# Substitutions in a minibinder against a DUF6922 protein

The target was a DUF6922 domain-containing protein from the Microgenomates group, possibly a single domain of it.

Target sequence: MSLLSVPTSKKPLFWSADINKLDKQKHRKYIIHQVLQYGSITDIEWLKQYYSQTDIKQTFCDQPRKTYSTRTFNFIKNYLLKINGHLDPNQYVTL

Starting design: SREEIIETIERIIFTLRSIVEIAKIAKNAPDEFKKIMRDYIEDKVDAVFQLAEKLDFLIEQDEEDDQ

Predicted structure:
């Protein structure tokens, strides 16, 4: 069950959703962005096992979500995922 | 509500874990990444203060509802 469901221990990252109804495939965009913005490094390592580094990077780049602070966006882009291409910060950063 | 209070406390705890983990990594980080890690830590510290302010409001509101 752990391979398909989000562990209940991660409930604080998904405060606006019912964790028991999160679907790995249907809510992939939401799950990835919530963990990247609000998760610890440990949570991000779990995320890499849950999906893959490639899937995370592709979702972050191709399916932006406007939920980030500027400083966390820069951390994710430049340190964590090491994305060298241009990304429009306005698609990621909340005002 | 009591649910919102608990949720806010849990988010503070998770945010503090992020700060601790990055601080440990930053101690030995290459110079080129030290600023981005410091900025990340500052961002999460600011988030903790904002969540603490929210928590104070939620507790005050909950006390009024109980009276």
């Amino acid at each position: 069950m752990s391979l398909l469901s989000v562990p209940t221990s991660k409930k604080p990252l998904f405060w606006s959703a019912d964790i028991n109804k999160l679907d790995k495939q249907k809510h992939r965009k939401y799950i990835i962005h919530q963990v990247l913005q609000y998760g610890s490094i440990t949570d991000i390592e779990w995320l890499k096992q849950y999906y893959s580094q490639t899937d995370i990077k592709q979702t972050f780049c191709d399916q932006p979500r406007k939920t980030y602070s500027t400083r966390t966006f820069n951390f994710i882009k430049n340190y964590l995922l090491k994305i060298n291409g241009h990304l429009d910060p306005n698609q990621y950063v909340t005002l | 509500s009591r649910e919102e209070i608990i949720e806010t406390i849990e988010r503070i705890i998770f945010t503090l874990r992020s700060i601790v983990e990055i601080a440990k990594i930053a101690k030995n980080a290459p110079d080129e990444f030290k600023k981005i890690m410091r900025d990340y830590i500052e961002d999460k510290v600011d988030a903790v203060f904002q969540l603490a302010e929210k928590l104070d409001f939620l507790i005050e509101q909950d006390e009024e509802d109980d009276q």

The 67-residue binder lay against the target with two helices. On helix 1, E7, E10, R11 and F14 covered target P12, L13 and W15, while S18, E21 and I22 met the target's G39–T42 stretch. Helix 2 set F33, I36, M37 and Y40 against the target helix bearing T72, F75 and Y79, and clustered acidic side chains around target R71.

All structures and effects on binding were computed, by a model that predicted each complex and judged its interface, and none was measured. Each round was made from, and compared with, the working design, the best so far.

## Round 1: F14V and Y40K

F14 had rested on target P12 and L13, and Y40 on target T72 and F75. Computed binding went down, and the starting design stayed. V14 reached only P12. K40 kept the tyrosine's partners and hydrogen-bonded to T72, but binder I22 lost target F75, and binder S18 and K44 lost hydrogen bonds to the target backbone. Removing both rings probably loosened the packing.

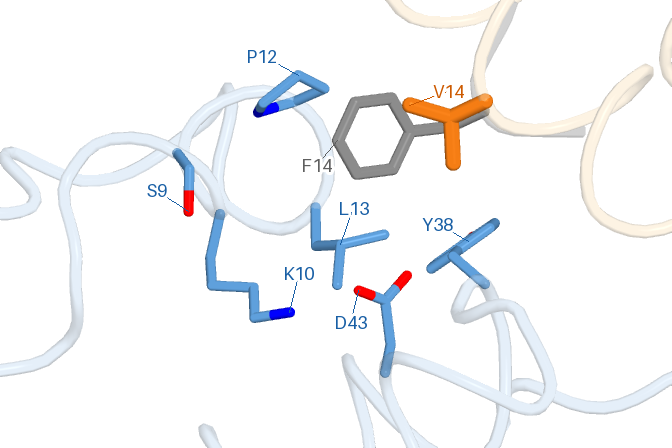
F14V near target P12 and L13, with the old side chain gray, the new one orange and target residues blue. Each close-up shows one of several predicted models, with close polar atoms joined by dashes; the text follows the consensus of the predictions, so the two can differ.

## Round 2: E21Q and E42D

E21 had hydrogen-bonded along target S40–T42, and E42 had formed a salt bridge with target R71. The variant scored below the working design and was dropped. Q21 preserved the glutamate's contacts, whereas the shorter D42 only grazed R71. Either the missing salt bridge or the lost charge at 21 could have contributed.

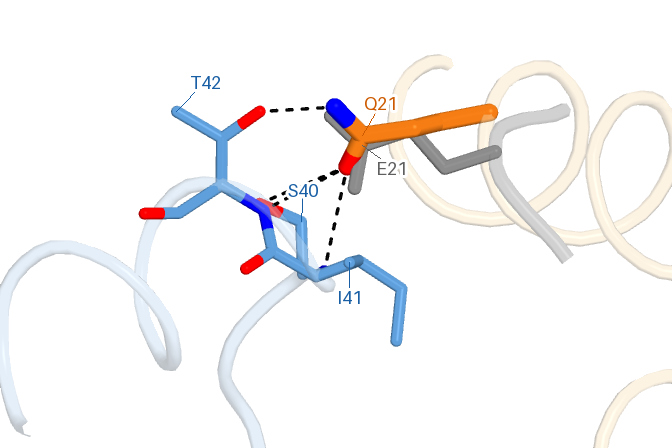
E21Q beside target S40, I41 and T42.

## Round 3: E7K, E10M and F14H

On helix 1, E7 had touched target W15, E10 target P12, and F14 both P12 and L13. Predicted binding was improved, and this became the working design. K7 hardly reached W15, but M10 offered P12 a nonpolar partner, and H14 kept the phenylalanine's packing while hydrogen-bonding to target D43. A ring with a polar edge plausibly suited that spot, though the three substitutions were not separated.

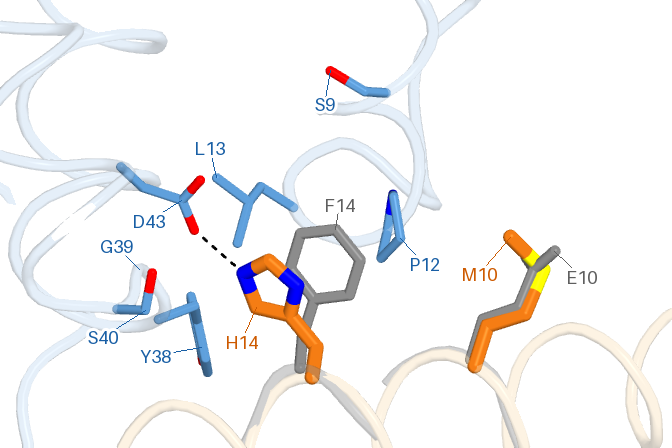
F14H and E10M near target P12, L13 and D43.

## Round 4: K7M and M37I

K7 had only brushed target W15, and M37 had leaned on target Y79. The pair gave a predicted gain and was carried forward. M7 lay against target K11 and W15, and I37 kept Y79. Binder R11 also picked up target P12, and binder D43 regained its salt bridge to target R71. Methionine's flexible, nonpolar chain may have covered the tryptophan better, although I37 could share the credit.

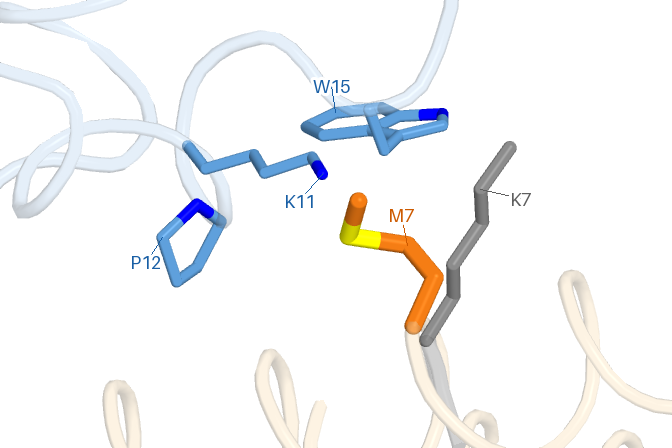
K7M beside target K11, P12 and W15.

## Round 5: M7Y, R11W and I37Y

M7 had contacted target K11 and W15, R11 target P12 and W15, and I37 target Y79. Computed binding fell sharply, so the working design stood. The model could not place the variant with confidence, leaving no contacts to interpret. Three large rings may have been more than the interface could accommodate.

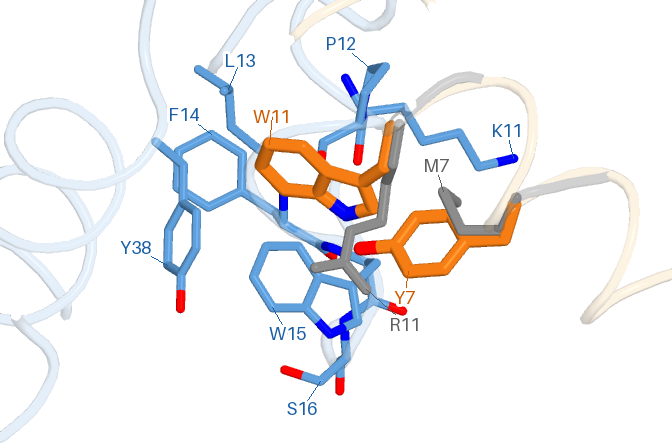
R11W and M7Y near target K11, P12 and W15, with the variant laid onto the earlier design's pose.

## Round 6: R11D and F33M

R11 had spanned target P12 and W15, while F33 had sat on target Y79. This variant scored far below the working design and was discarded. M33 still met Y79, now joined by binder I25, but D11 found no stable partner. Binder M7 lost target K11 and W15, and binder H14 lost target P12. Arginine's long chain had probably supported this whole patch in a way a short acid could not.

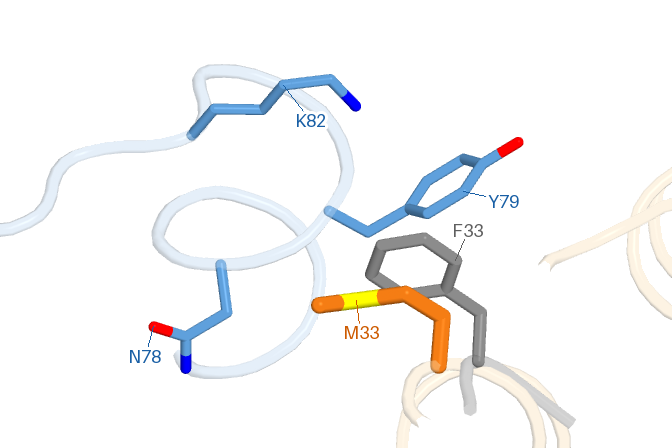
F33M near target N78, Y79 and K82.

## Round 7: R11I and E21W

R11 had lain across target P12 and W15, and E21 had hydrogen-bonded to the backbone of target I41 and T42 and to the T42 side chain. A large predicted loss followed, and neither was kept. I11 touched only W15, W21 rested on I41 without those hydrogen bonds, and binder I36 lost target N74. Added hydrophobicity apparently replaced neither reach nor polar bonding.

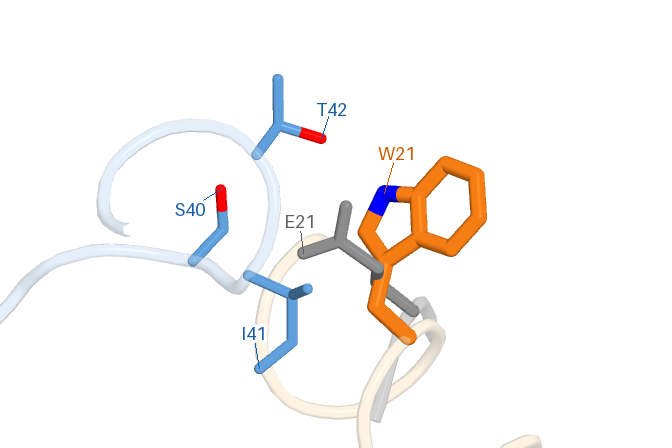
E21W beside target S40, I41 and T42.

## Round 8: M10V, E21G and I22V

M10 had covered target P12, E21 had bonded to target I41 and T42, and I22 had bridged target I41 and F75. Predicted binding was reduced, and the working design stayed. V10 retained P12, but G21 made no lasting contact and V22 reached only I41. Glycine removed the hydrogen-bonding side chain and tends to weaken helices, making it a plausible contributor.

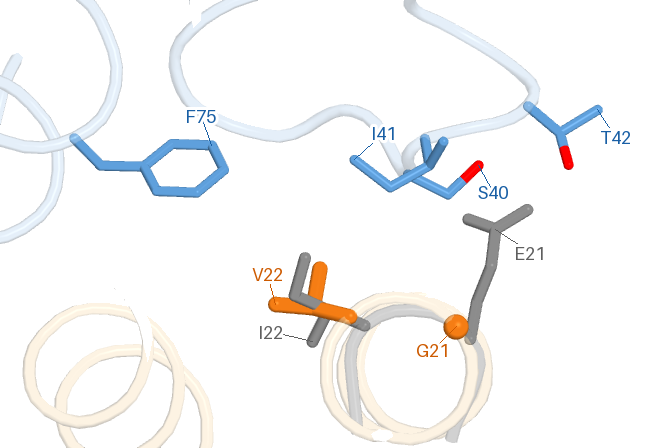
E21G and I22V near target I41, T42 and F75.

## Round 9: I22V and F33Y

I22 had touched target I41 and F75, and F33 target Y79. Predicted binding was essentially unchanged, and the pair was not adopted. V22 again lost F75, Y33 kept Y79, and binder S18 gained a hydrogen bond to the target S40 backbone. Valine seemed tolerable at 22, pointing toward the other substitutions in round 8.

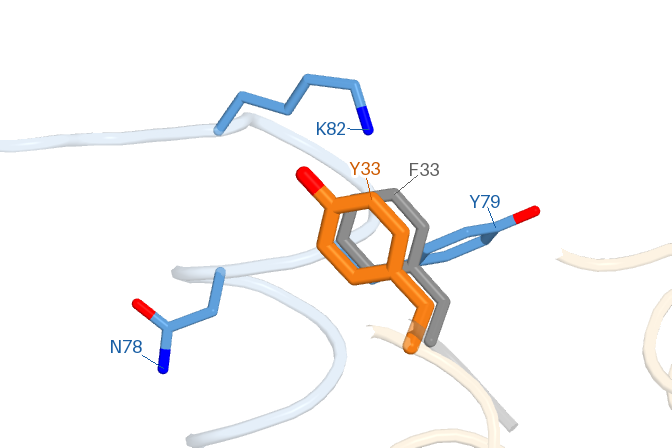
F33Y near target N78, Y79 and K82.

## Round 10: E21D, I25Y and Y40F

E21 had bonded to target I41 and T42, I25 had touched I41, and Y40 had rested on target T72 and F75. The set was predicted to destabilize the complex and was dropped. D21 only skimmed target S40 and T42, suggesting that charge without reach was insufficient. Y25 added a hydrogen bond to target Y79, and F40 kept the tyrosine's packing. However, binder I22 lost F75, and binder K44 traded T72 for the backbone of target Y38 and G39.

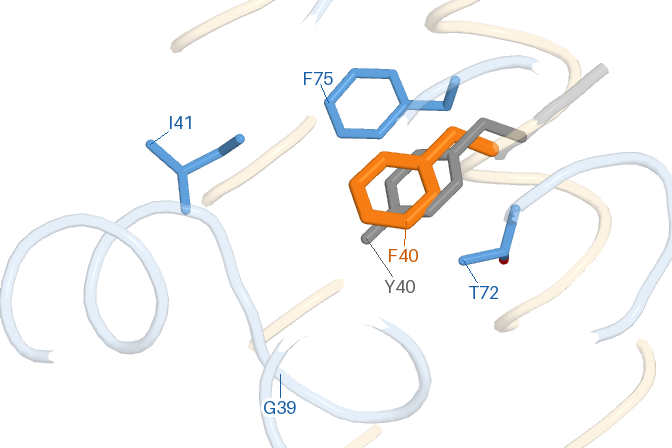
Y40F near target T72 and F75.

## Round 11: M7Q and I37K

M7 had lain against target K11 and W15, and I37 against target Y79. Computed binding went down steeply, and both were rejected. Q7 hydrogen-bonded to the W15 backbone and K37 to Y79, each still touching that residue. Yet K11 was released, and binder I25 and I36 lost target I41 and N74, respectively. The new hydrogen bonds apparently did not repay the loss of nonpolar cover.

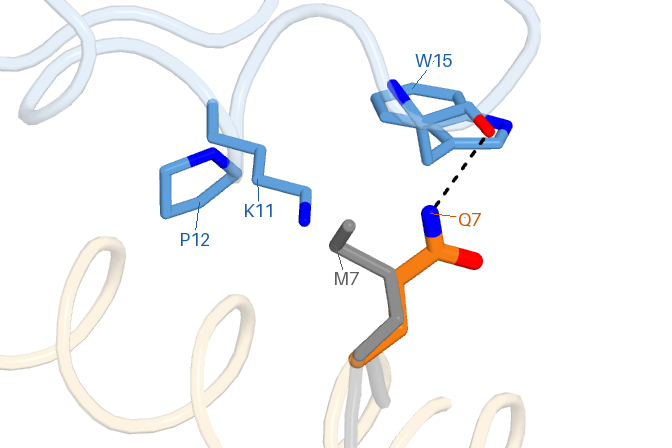
M7Q beside target K11, P12 and W15.

## Round 12: R11W and E21R

R11 had contacted target P12 and W15, and E21 target I41 and T42. The result was a large predicted loss, leaving the working design in place. W11 sat on target P12 and L13, away from W15. R21 formed a salt bridge with target E45 but lacked the glutamate's hydrogen bonds. Binder M7 moved from target K11 and W15 to P12, and binder H14 from P12 to target S40, suggesting that helix 1 had slipped.

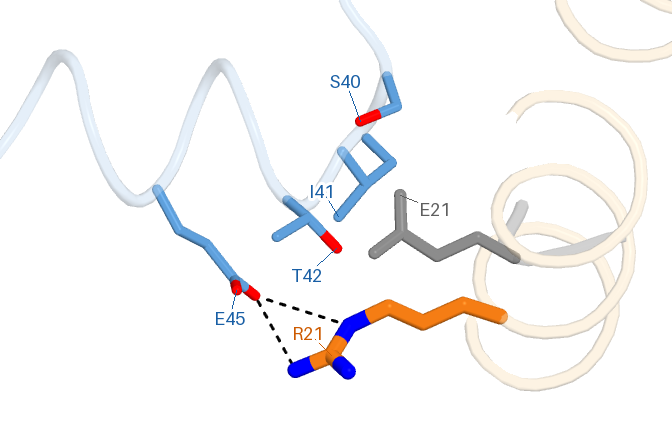
E21R near target I41, T42 and E45.

## Round 13: Y40F and K44F

Y40 had sat on target T72 and F75, while K44 had hydrogen-bonded to T72 and the target Q37 backbone. The variant scored far below the working design and was set aside. No reliable binding arrangement emerged. Since F40 had kept its packing in round 10, suspicion fell on F44, which could not make lysine's hydrogen bonds, but it was never tested alone.

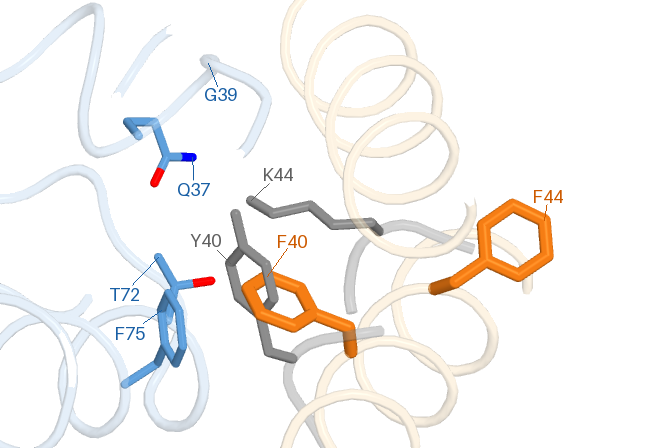
Y40F and K44F near target Q37, T72 and F75.

## Round 14: E21N and I36W

E21 had bonded to target I41 and T42, and I36 had nestled against target N74 and F75. Predicted binding was greatly reduced, and neither was retained. N21 scarcely reached T42. W36 met target N74 and N78 but missed F75, while binder F33 picked up target K82. Asparagine was probably too short, and tryptophan too bulky to sit as isoleucine had.

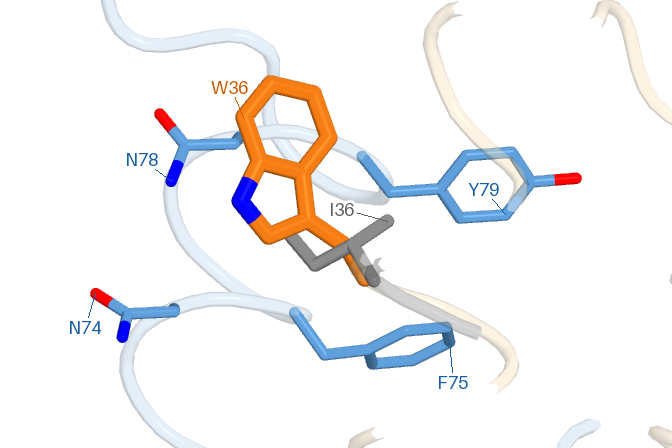
I36W near target N74, F75, N78 and Y79.

## Round 15: S18A and F33D

S18 had touched target S40, and F33 target Y79. Together the substitutions were predicted to stabilize the complex, and they entered the working design. A18 and D33 kept the same partners, so the contacts did not explain the gain. Alanine favors helices, and aspartate might have benefited from nearby target K82, though no salt bridge was seen.

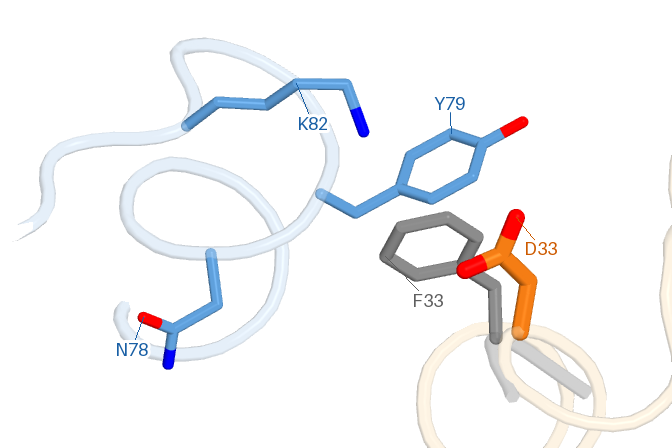
F33D near target N78, Y79 and K82.

## Round 16: I22F and I25V

I22 had bridged target I41 and F75, and I25 had touched I41. Computed binding went down, and the pair was dropped. F22 added target S40 to its partners, and V25 added target Y79. The extra contacts did not account for the loss, though the larger ring may have crowded its site.

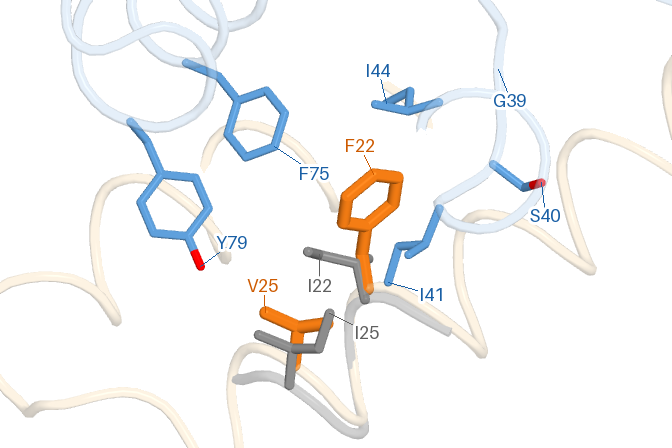
I22F and I25V near target S40, I41, F75 and Y79.

## Round 17: E21K and D33E

E21 had hydrogen-bonded to target T42 and the backbone of target I41 and T42, and D33 had touched target Y79. The variant scored about level with the working design, which was retained. K21 lost the backbone bonds but still touched and hydrogen-bonded to T42, while E33 kept Y79. A negative charge at 21 therefore seemed dispensable in this setting.

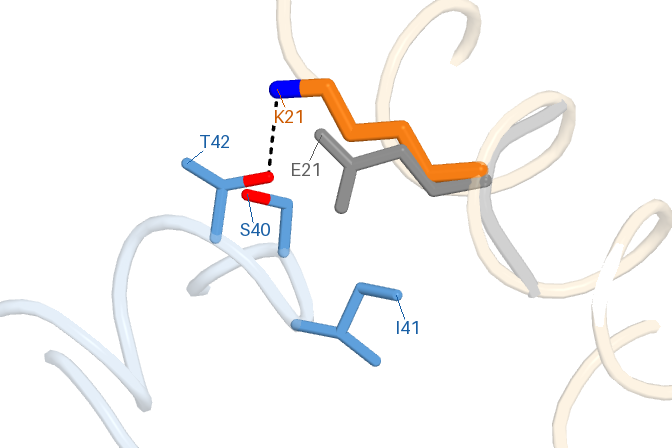
E21K beside target S40, I41 and T42.

## Round 18: I25V and E42D

I25 had rested on target I41, while E42 by now only grazed target R71. Computed binding barely moved, and neither was adopted. V25 left I41 and just brushed target Y79, and D42 stayed marginal to R71. Both positions appeared peripheral here, making I22F the likelier source of the loss in round 16.

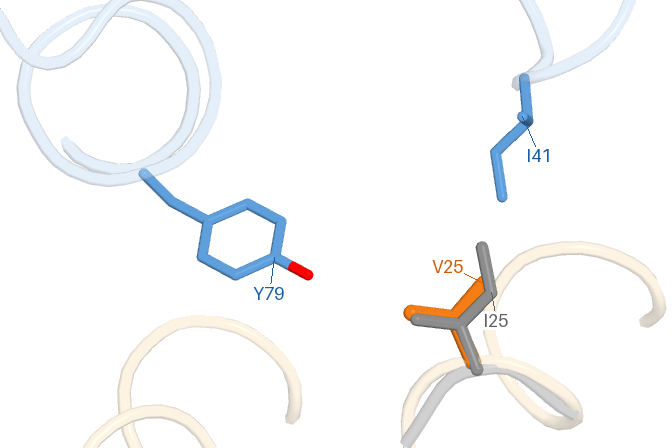
I25V near target I41 and Y79.

## The final design

The best design came from round 15 and carried E7M, E10M, F14H, S18A, F33D and M37I. It scored far above the start, with a confidently predicted interface.

Final sequence: SREEIIMTIMRIIHTLRAIVEIAKIAKNAPDEDKKIIRDYIEDKVDAVFQLAEKLDFLIEQDEEDDQ

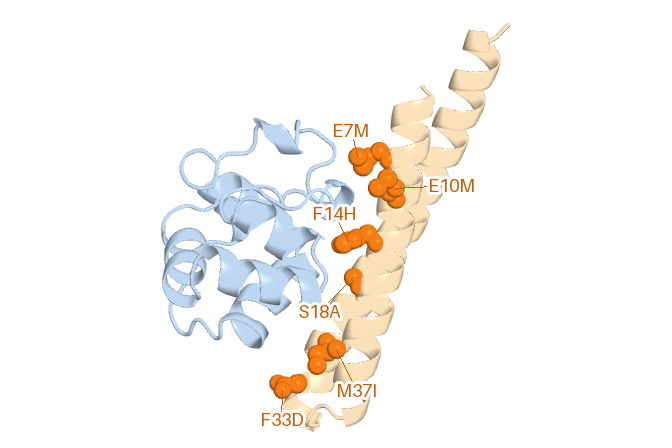
The final complex, with the target pale blue, the binder pale orange and side chains that differ from the start as orange spheres.

## What this target wants

Because substitutions came in groups, these preferences are inferences. Over target K11, P12, L13 and W15, the predictions favored long, flexible binder side chains: methionine at 7 and 10 and arginine at 11. Histidine at 14 combined ring packing with a hydrogen bond to target D43. Every variant replacing R11 suffered a large predicted loss.

Along target S40–T42, they favored a small residue at 18, a branched aliphatic one at 22, and a long polar one at 21. Glutamate was retained there and lysine was tolerated, although glutamine and arginine appeared only in lower-scoring variants.

Against target T72, F75 and Y79, they favored isoleucine at 36 and 37 and tyrosine at 40, while 33 needed no aromatic ring. Binder K44 hydrogen-bonded to target Q37 and T72, and binder D39, D43 and D46 surrounded target R71, though these aspartates were never varied.

The predictions argued against adding bulky aromatics at 7, 11, 21, 22, 36, 37 or 44, shortening the side chain at 21, and trading nonpolar cover at 7 and 37 for hydrogen bonds.